Engineer: The target is a bacterial DUF1330 domain-containing protein, with this sequence: MAVYLIADVKVTDDAWISDYATNVHDIVHNHGGKYLSRSGNITTIEGEELGTTLLALLEFPSAEAVQAFVNDPAYAKYRQARQAGSISRFHIIDDTDAAGTIPYLPKG

The starting nanobody, numbered sequentially along its chain, is: DVQLQESGGGLVQAGGSLRLSCAASGSIFRLFGVGWWRQAPGKEREFVARIAVENKIELADSVKGRFTISIDSAENTLALQMNRLKPEDTAVYYCFALYLSEYWGQGTQVTVSS

Backbone model:
């Protein structure tokens, strides 16, 4: 069972990025999470462009693990710096199929 | 991995002009904080100019009114137009870019003779 964190980060001030990028992945790992992607190589194939700078896709073992990461005191200064220097949209989705027709996913 | 390569340095008399270019191996539009820093002999590297996020242009006080920074999207290059050059502008000029890490070119020498 997995939970995916989708992070859409539109950078408005870049002073925080290098320190964040260098250090935060270890904190994610300490909570059982891992980056599947962290990229600005965004190609719009259909529909309106996202108008963002970076997308990250992370996998965690549970929603509780995501909450523990977000509230970790070691992350606090990085979270605050990102929030001050970006327009961020963080969302969680589970690993289910709402239609129940994909054989390798549980129905949700 | 981003690779940056400067060109356009050289020797010029005081009051003259020079145009530096920086080529990037990937799309320059993907990078943030693209700009120029310089280092004179025996001194620390200092900020010159950059194009920050949302296309905000930032210039060091010492070059305002004399230097102009721009991106040529067709050639995927960053340019620094340097006018009314002074001997104090003599330095190695480095192209700089930010993505998730800081990237630096190898530098190009600018020498301004009096």
């Amino acid at each position: 069972m997995a939970v995916y964190l989708i992070a859409d980060v539109k950078v408005t001030d870049d002073a925080w990025i290098s320190d964040y990028a260098t250090n935060v992945h270890d904190i994610v790992h300490n909570h059982g999470g891992k980056y599947l992607s962290r990229s600005g190589n965004i190609t719009t194939i259909e529909g309106e462009e996202l108008g963002t700078t970076l997308l990250a896709l992370l996998e965690f073992p549970s929603a509780e693990a995501v909450q523990a990461f977000v509230n970790d005191p070691a992350y606090a200064k990085y979270r605050q710096a990102r929030q001050a220097g970006s327009i961020s949209r963080f969302h969680i989705i589970d690993d289910t199929d709402a239609a129940g027709t994909i054989p390798y996913l549980p129905k949700g | 991995d981003v690779q940056l390569q400067e060109s356009g340095g050289g020797l010029v008399q005081a009051g003259g002009s020079l145009r530096l270019s920086c080529a990037a191996s990937g799309s320059i539009f993907r990078l943030f904080g693209v700009g120029w820093w310089r280092q004179a002999p025996g001194k620390e590297r200092e900020f010159v100019a950059r194009i920050a996020v949302e296309n905000k242009i930032e210039l060091a006080d010492s070059v305002k009114g004399r230097f102009t920074i721009s991106i040529d999207s067709a050639e995927n290059t960053l340019a620094l137009q340097m006018n009314r050059l002074k001997p104090e502008d003599t330095a190695v000029y480095y192209c700089f870019a930010l993505y998730l890490s800081e990237y630096w070119g190898q530098g190009t020498q600018v020498t301004v003779s009096s």

Analyst: All structures and binding outcomes here are a model's predictions, not laboratory measurements.

Engineer: The first candidate changes the binder's F to L at position 32, in CDR1, and R to K at position 50, in CDR2. What happens?

Analyst: The starting design has no reliable placement on the target, so neither old residue has known contacts. The candidate is a better predicted binder and becomes the parent sequence. L32 rests against target I17, and K50 forms a salt bridge with target D14. Both pairings make chemical sense, but their contributions can't be separated.

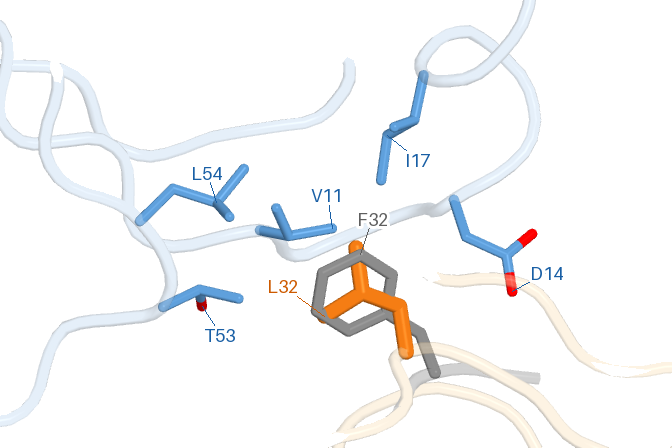
F to L at position 32 near target V11, D14 and I17, with the old side chain gray, the new one orange and target residues blue. The close-ups each come from a single predicted structure, whose polar contacts are dashed; the text goes by what most predictions agree on, which may be fewer bonds.

Engineer: Next come K to S at position 50 and L to V at position 98, in CDR3. Both old residues contact target D14.

Analyst: By the model, this candidate is far less likely to bind, and its placement becomes uncertain. Serine has no positive charge and valine has a shorter reach, so either could weaken the hold on D14. The parent sequence stays.

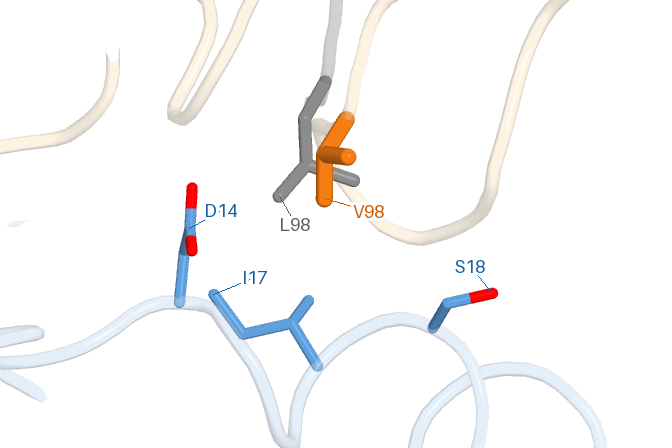
L to V at position 98, with target D14, I17 and S18.

Engineer: What about L to G at position 32, where the leucine meets target I17?

Analyst: That gives a much poorer predicted binder, with no dependable pose. Glycine leaves no side chain to cover I17 and may also loosen the loop, so leucine remains.

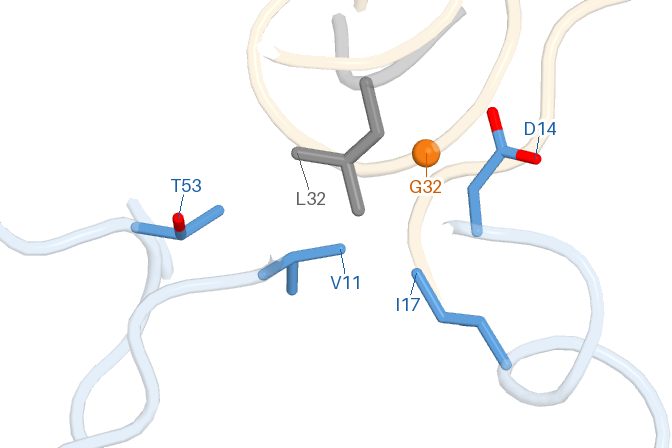
L to G at position 32, beside target V11, D14, I17 and T53.

Engineer: And E to G at position 54, in CDR2? That glutamate has no consistent partner on the target.

Analyst: The candidate is less likely to bind, by the model, and is dropped. Its pose is no longer clear. The contacts don't explain this, though glycine may make CDR2 too flexible.

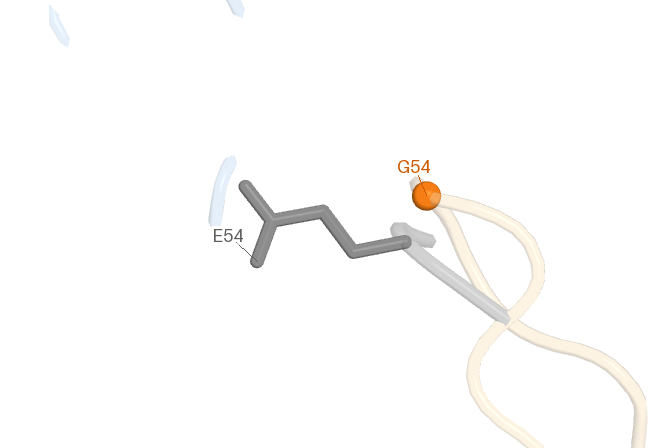
E to G at position 54, with no target residue near enough to draw.

Engineer: Now two in CDR3: S to L at position 101 and E to K at position 102. The serine has no regular contact, and the glutamate lies against target S18.

Analyst: Together they make a better predicted binder, the new parent sequence. L101 grazes S18, A21 and T22 on a target helix, while K102 keeps the S18 contact. Elsewhere, binder E54 gains a salt bridge with target K10. Added helix coverage, the charge reversal or that bridge could each contribute.

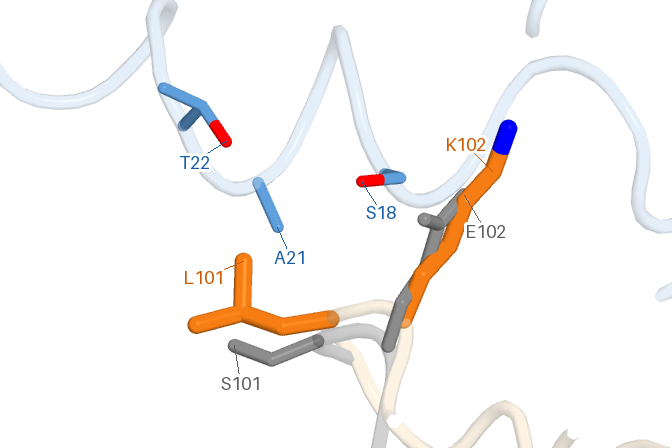
S to L at position 101 and E to K at position 102, by target S18, A21 and T22.

Engineer: Take L to R at position 98 with L to I at position 100. L98 touches target D14, and L100 sits against target R38 and L54.

Analyst: This pair is far less likely to bind, by the model, and is discarded. No trustworthy pose emerges. Arginine might seem suited to D14, but it may be too long here, or isoleucine may fit its own site badly.

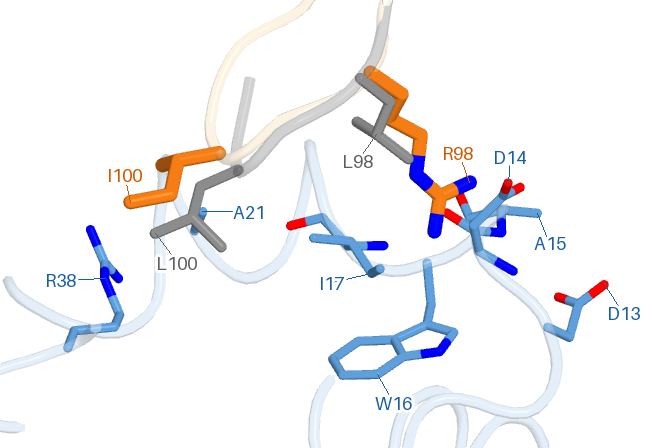
L to R at position 98 and L to I at position 100, laid onto the parent sequence's pose near target D14, I17 and R38.

Engineer: How does L to R at position 100 fare alone, at that contact with target R38 and L54?

Analyst: It is a far poorer predicted binder, and the model can't place it with confidence. The likely trouble is a positive charge beside R38 and against nonpolar L54. Leucine stays.

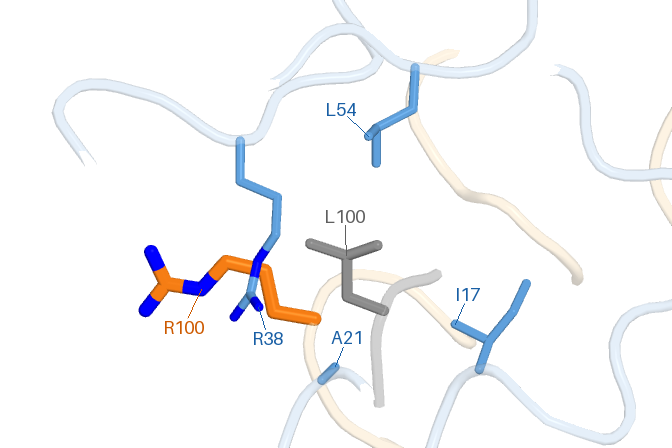
L to R at position 100, among target I17, A21, R38 and L54.

Engineer: Then G to Q at position 33, in CDR1, where glycine makes no lasting target contact?

Analyst: The model rates it much less likely to bind and finds no settled pose. Glutamine may be too large for the space near target D14, so it isn't kept.

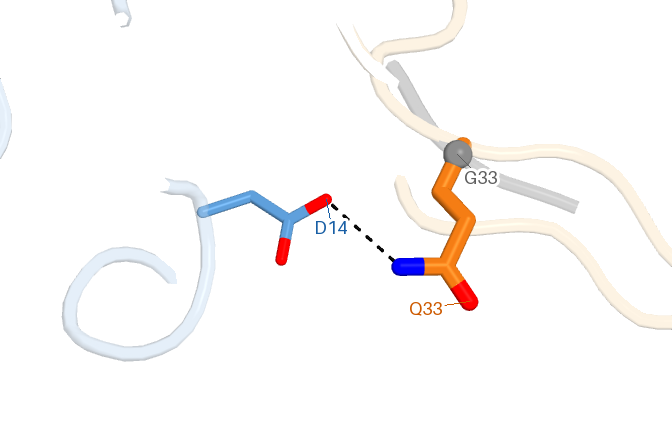
G to Q at position 33, near target D14.

Engineer: What does A to S at position 52 do? That CDR2 alanine only brushes target D14.

Analyst: The candidate is about as likely to bind as the parent sequence, by the model. Serine brushes D14 in the same way, so its hydroxyl apparently adds nothing useful. Alanine is retained.

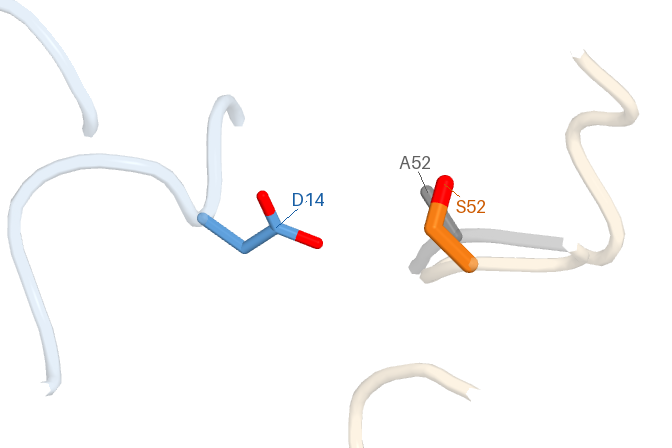
A to S at position 52, near target D14.

Engineer: Consider K to H at position 50 with E to Q at position 54. The old residues form salt bridges with target D14 and K10, respectively.

Analyst: The result is a much poorer predicted binder without a reliable pose, so neither replacement is adopted. Histidine is mostly uncharged at neutral pH and glutamine is neutral. Both bridges are probably lost, though their relative importance is unresolved.

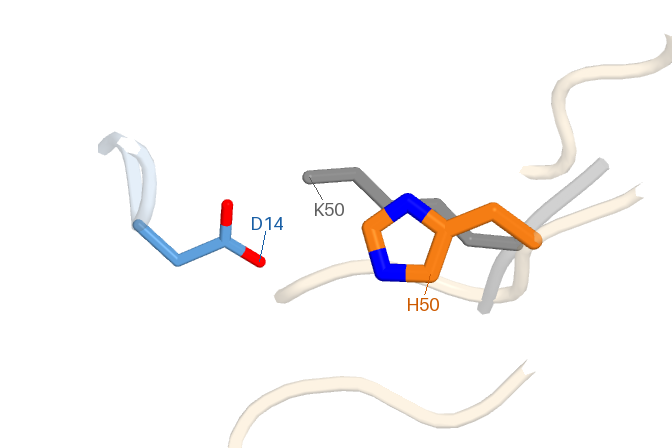
K to H at position 50, near target D14.

Engineer: Next is L to F at position 101, where leucine lightly touches target S18, A21 and T22.

Analyst: By the model, it is far less likely to bind, and the placement turns doubtful. A rigid aromatic ring may not fit against the helix where the smaller leucine does. L101 remains.

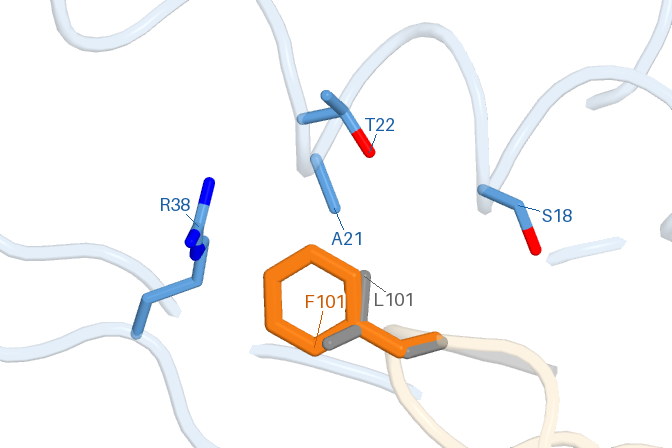
L to F at position 101, with target S18, A21, T22 and R38.

Engineer: What about G to A at position 33? The glycine still has no consistent contact.

Analyst: This one is a better predicted binder and takes over as the parent sequence. A33 makes light contact with target D14, while binder R30 loses its hydrogen bond to target N41. A methyl group may fill a small gap or steady the loop where glutamine seemed too bulky.

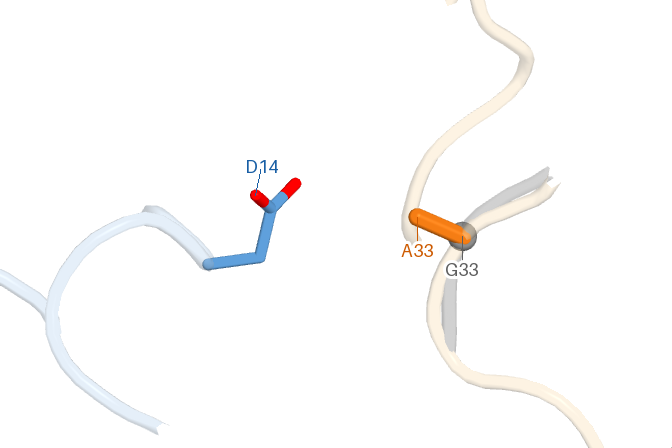
G to A at position 33, near target D14.

Engineer: And K to D at position 50, the lysine bridging to target D14?

Analyst: That candidate is much less likely to bind, by the model, and has no convincing pose. Aspartate puts a negative charge opposite another, plausibly turning attraction into repulsion. Lysine stays.

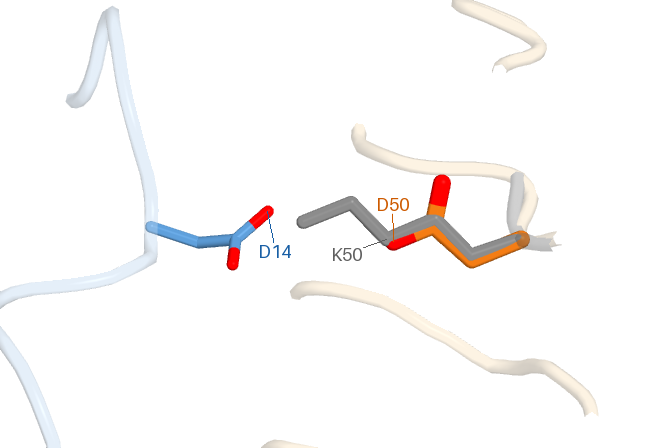
K to D at position 50, laid onto the parent sequence's pose near target D14.

Engineer: Now L to S at position 32 and A to R at position 33. The leucine covers target I17, and the alanine skims target D14.

Analyst: They yield a far poorer predicted binder that can't be placed reliably, and both are dropped. Serine gives up nonpolar surface, as glycine did at 32, and arginine may crowd position 33, as glutamine seemed to. Either could account for it.

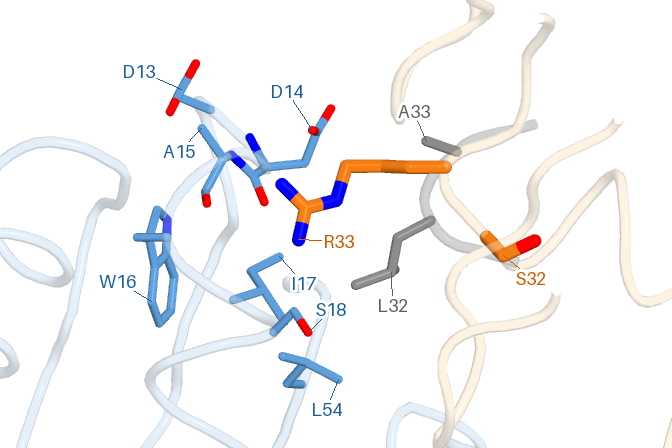
L to S at position 32 and A to R at position 33, laid onto the parent sequence's pose near target D14, I17 and L54.

Engineer: Suppose R to H at position 30, in CDR1, comes with L to I at position 100. R30 just reaches target N41, and L100 meets target R38 and L54.

Analyst: The model makes this candidate far less likely to bind, so the parent sequence stands. H30 lies against N41 and hydrogen-bonds to it, while I100 keeps L54 but loses R38. That loss may outweigh the new bond, although histidine could carry a cost of its own.

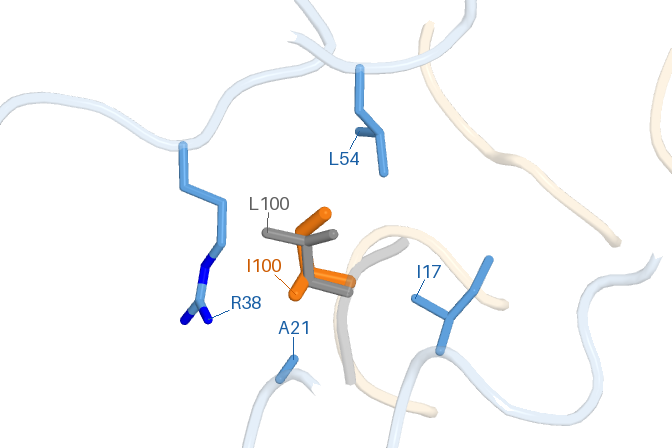
L to I at position 100, with target I17, A21, R38 and L54.

Engineer: What of L to Y at position 98 and L to F at position 100? Those leucines contact target D14 and the R38 and L54 pair, respectively.

Analyst: It's a much poorer predicted binder, with an uncertain pose, and isn't carried forward. One or both rings may be too bulky for spaces that accommodate leucine.

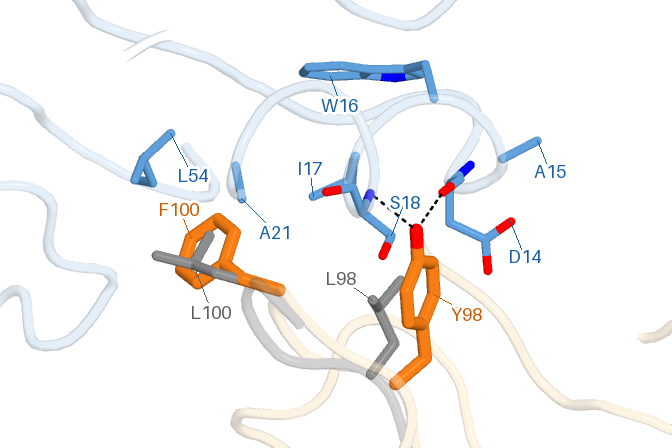
L to Y at position 98 and L to F at position 100, near target D14, I17 and L54.

Engineer: How about L to I at position 32, again at the contact with target I17?

Analyst: By the model, this candidate is more likely to bind, and it becomes the parent sequence. I32 keeps I17 and also reaches target V11, T53 and L54. Isoleucine is the same size as leucine but branches nearer the backbone, which seems to suit this largely nonpolar patch.

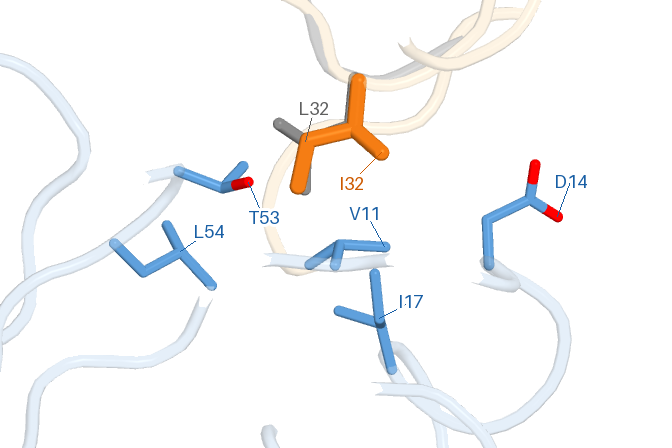
L to I at position 32, among target V11, I17, T53 and L54.

Engineer: And L to I at position 98, where leucine lies against target D14?

Analyst: That is a poorer predicted binder, so leucine stays. I98 still contacts D14, and binder A33 now sits more firmly against it. The contacts offer no clear explanation, though branching near the backbone may suit CDR3 less well here.

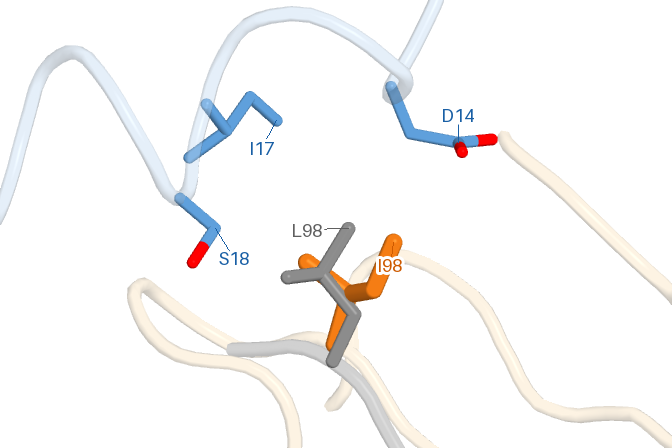
L to I at position 98, with target D14, I17 and S18.

Engineer: Then there is Y to A at position 99 with L to I at position 100. Y99 rests on target G40 and hydrogen-bonds to its backbone, while L100 contacts target R38 and L54.

Analyst: This candidate is far less likely to bind, by the model, and is set aside. A99 has no stable contact, I100 retains only L54, and binder I32 loses target V11. Removing the tyrosine plausibly costs an anchor, but isoleucine at 100 may share the blame.

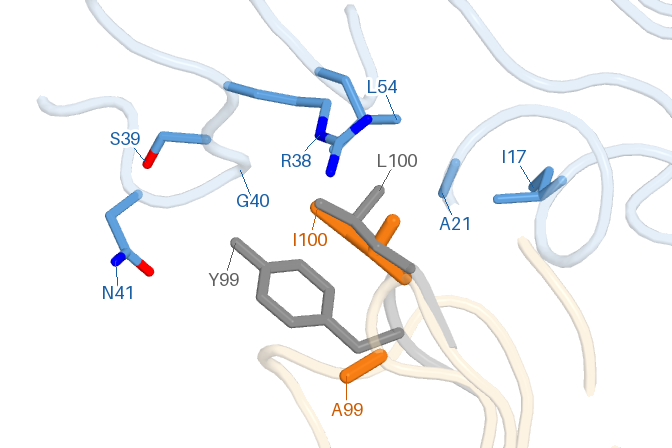
Y to A at position 99 and L to I at position 100, near target R38, G40 and L54.

Engineer: Which design is best overall?

Analyst: The one carrying F to I at position 32, G to A at position 33, R to K at position 50, S to L at position 101 and E to K at position 102. It is a far better predicted binder than the start, with a confidently modelled interface. Its sequence is: DVQLQESGGGLVQAGGSLRLSCAASGSIFRLIAVGWWRQAPGKEREFVAKIAVENKIELADSVKGRFTISIDSAENTLALQMNRLKPEDTAVYYCFALYLLKYWGQGTQVTVSS

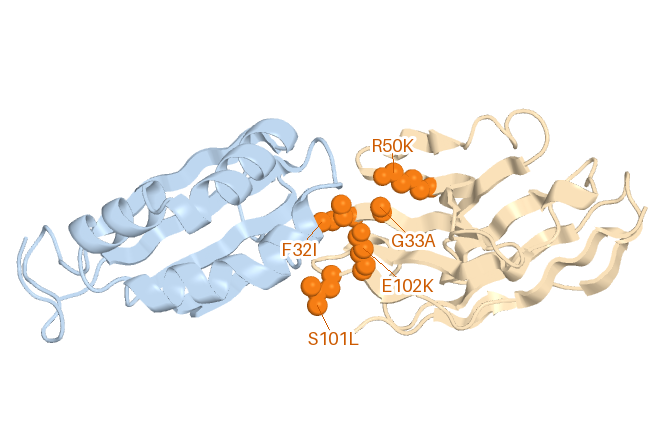
The final complex, with the target pale blue, the binder pale orange and side chains that differ from the start as orange spheres.

Engineer: So what does this target want from a binder?

Analyst: The predictions favor closely fitted nonpolar side chains alongside complementary charges. In CDR1, that means isoleucine at 32 against target V11, I17, T53 and L54, with a small alanine at 33. In CDR2, K50 pairs with target D14, E54 pairs with target K10, and V53 covers target V11 and T12. In CDR3, they favor leucine at 98 against target D14, tyrosine at 99 on target G40, and leucine at 100 against target R38 and L54. Binder L101 and K102, favored as a pair, lie along the helix at target S18.

The predictions argue against glycine at 32 or 54, a long side chain at 33, a negative charge at 50, arginine at 100 and phenylalanine at 101. Shape matters as well as chemistry: isoleucine is preferred to leucine at 32 but not at 98, and every candidate with it at 100 is a far poorer predicted binder, though always in company with another replacement.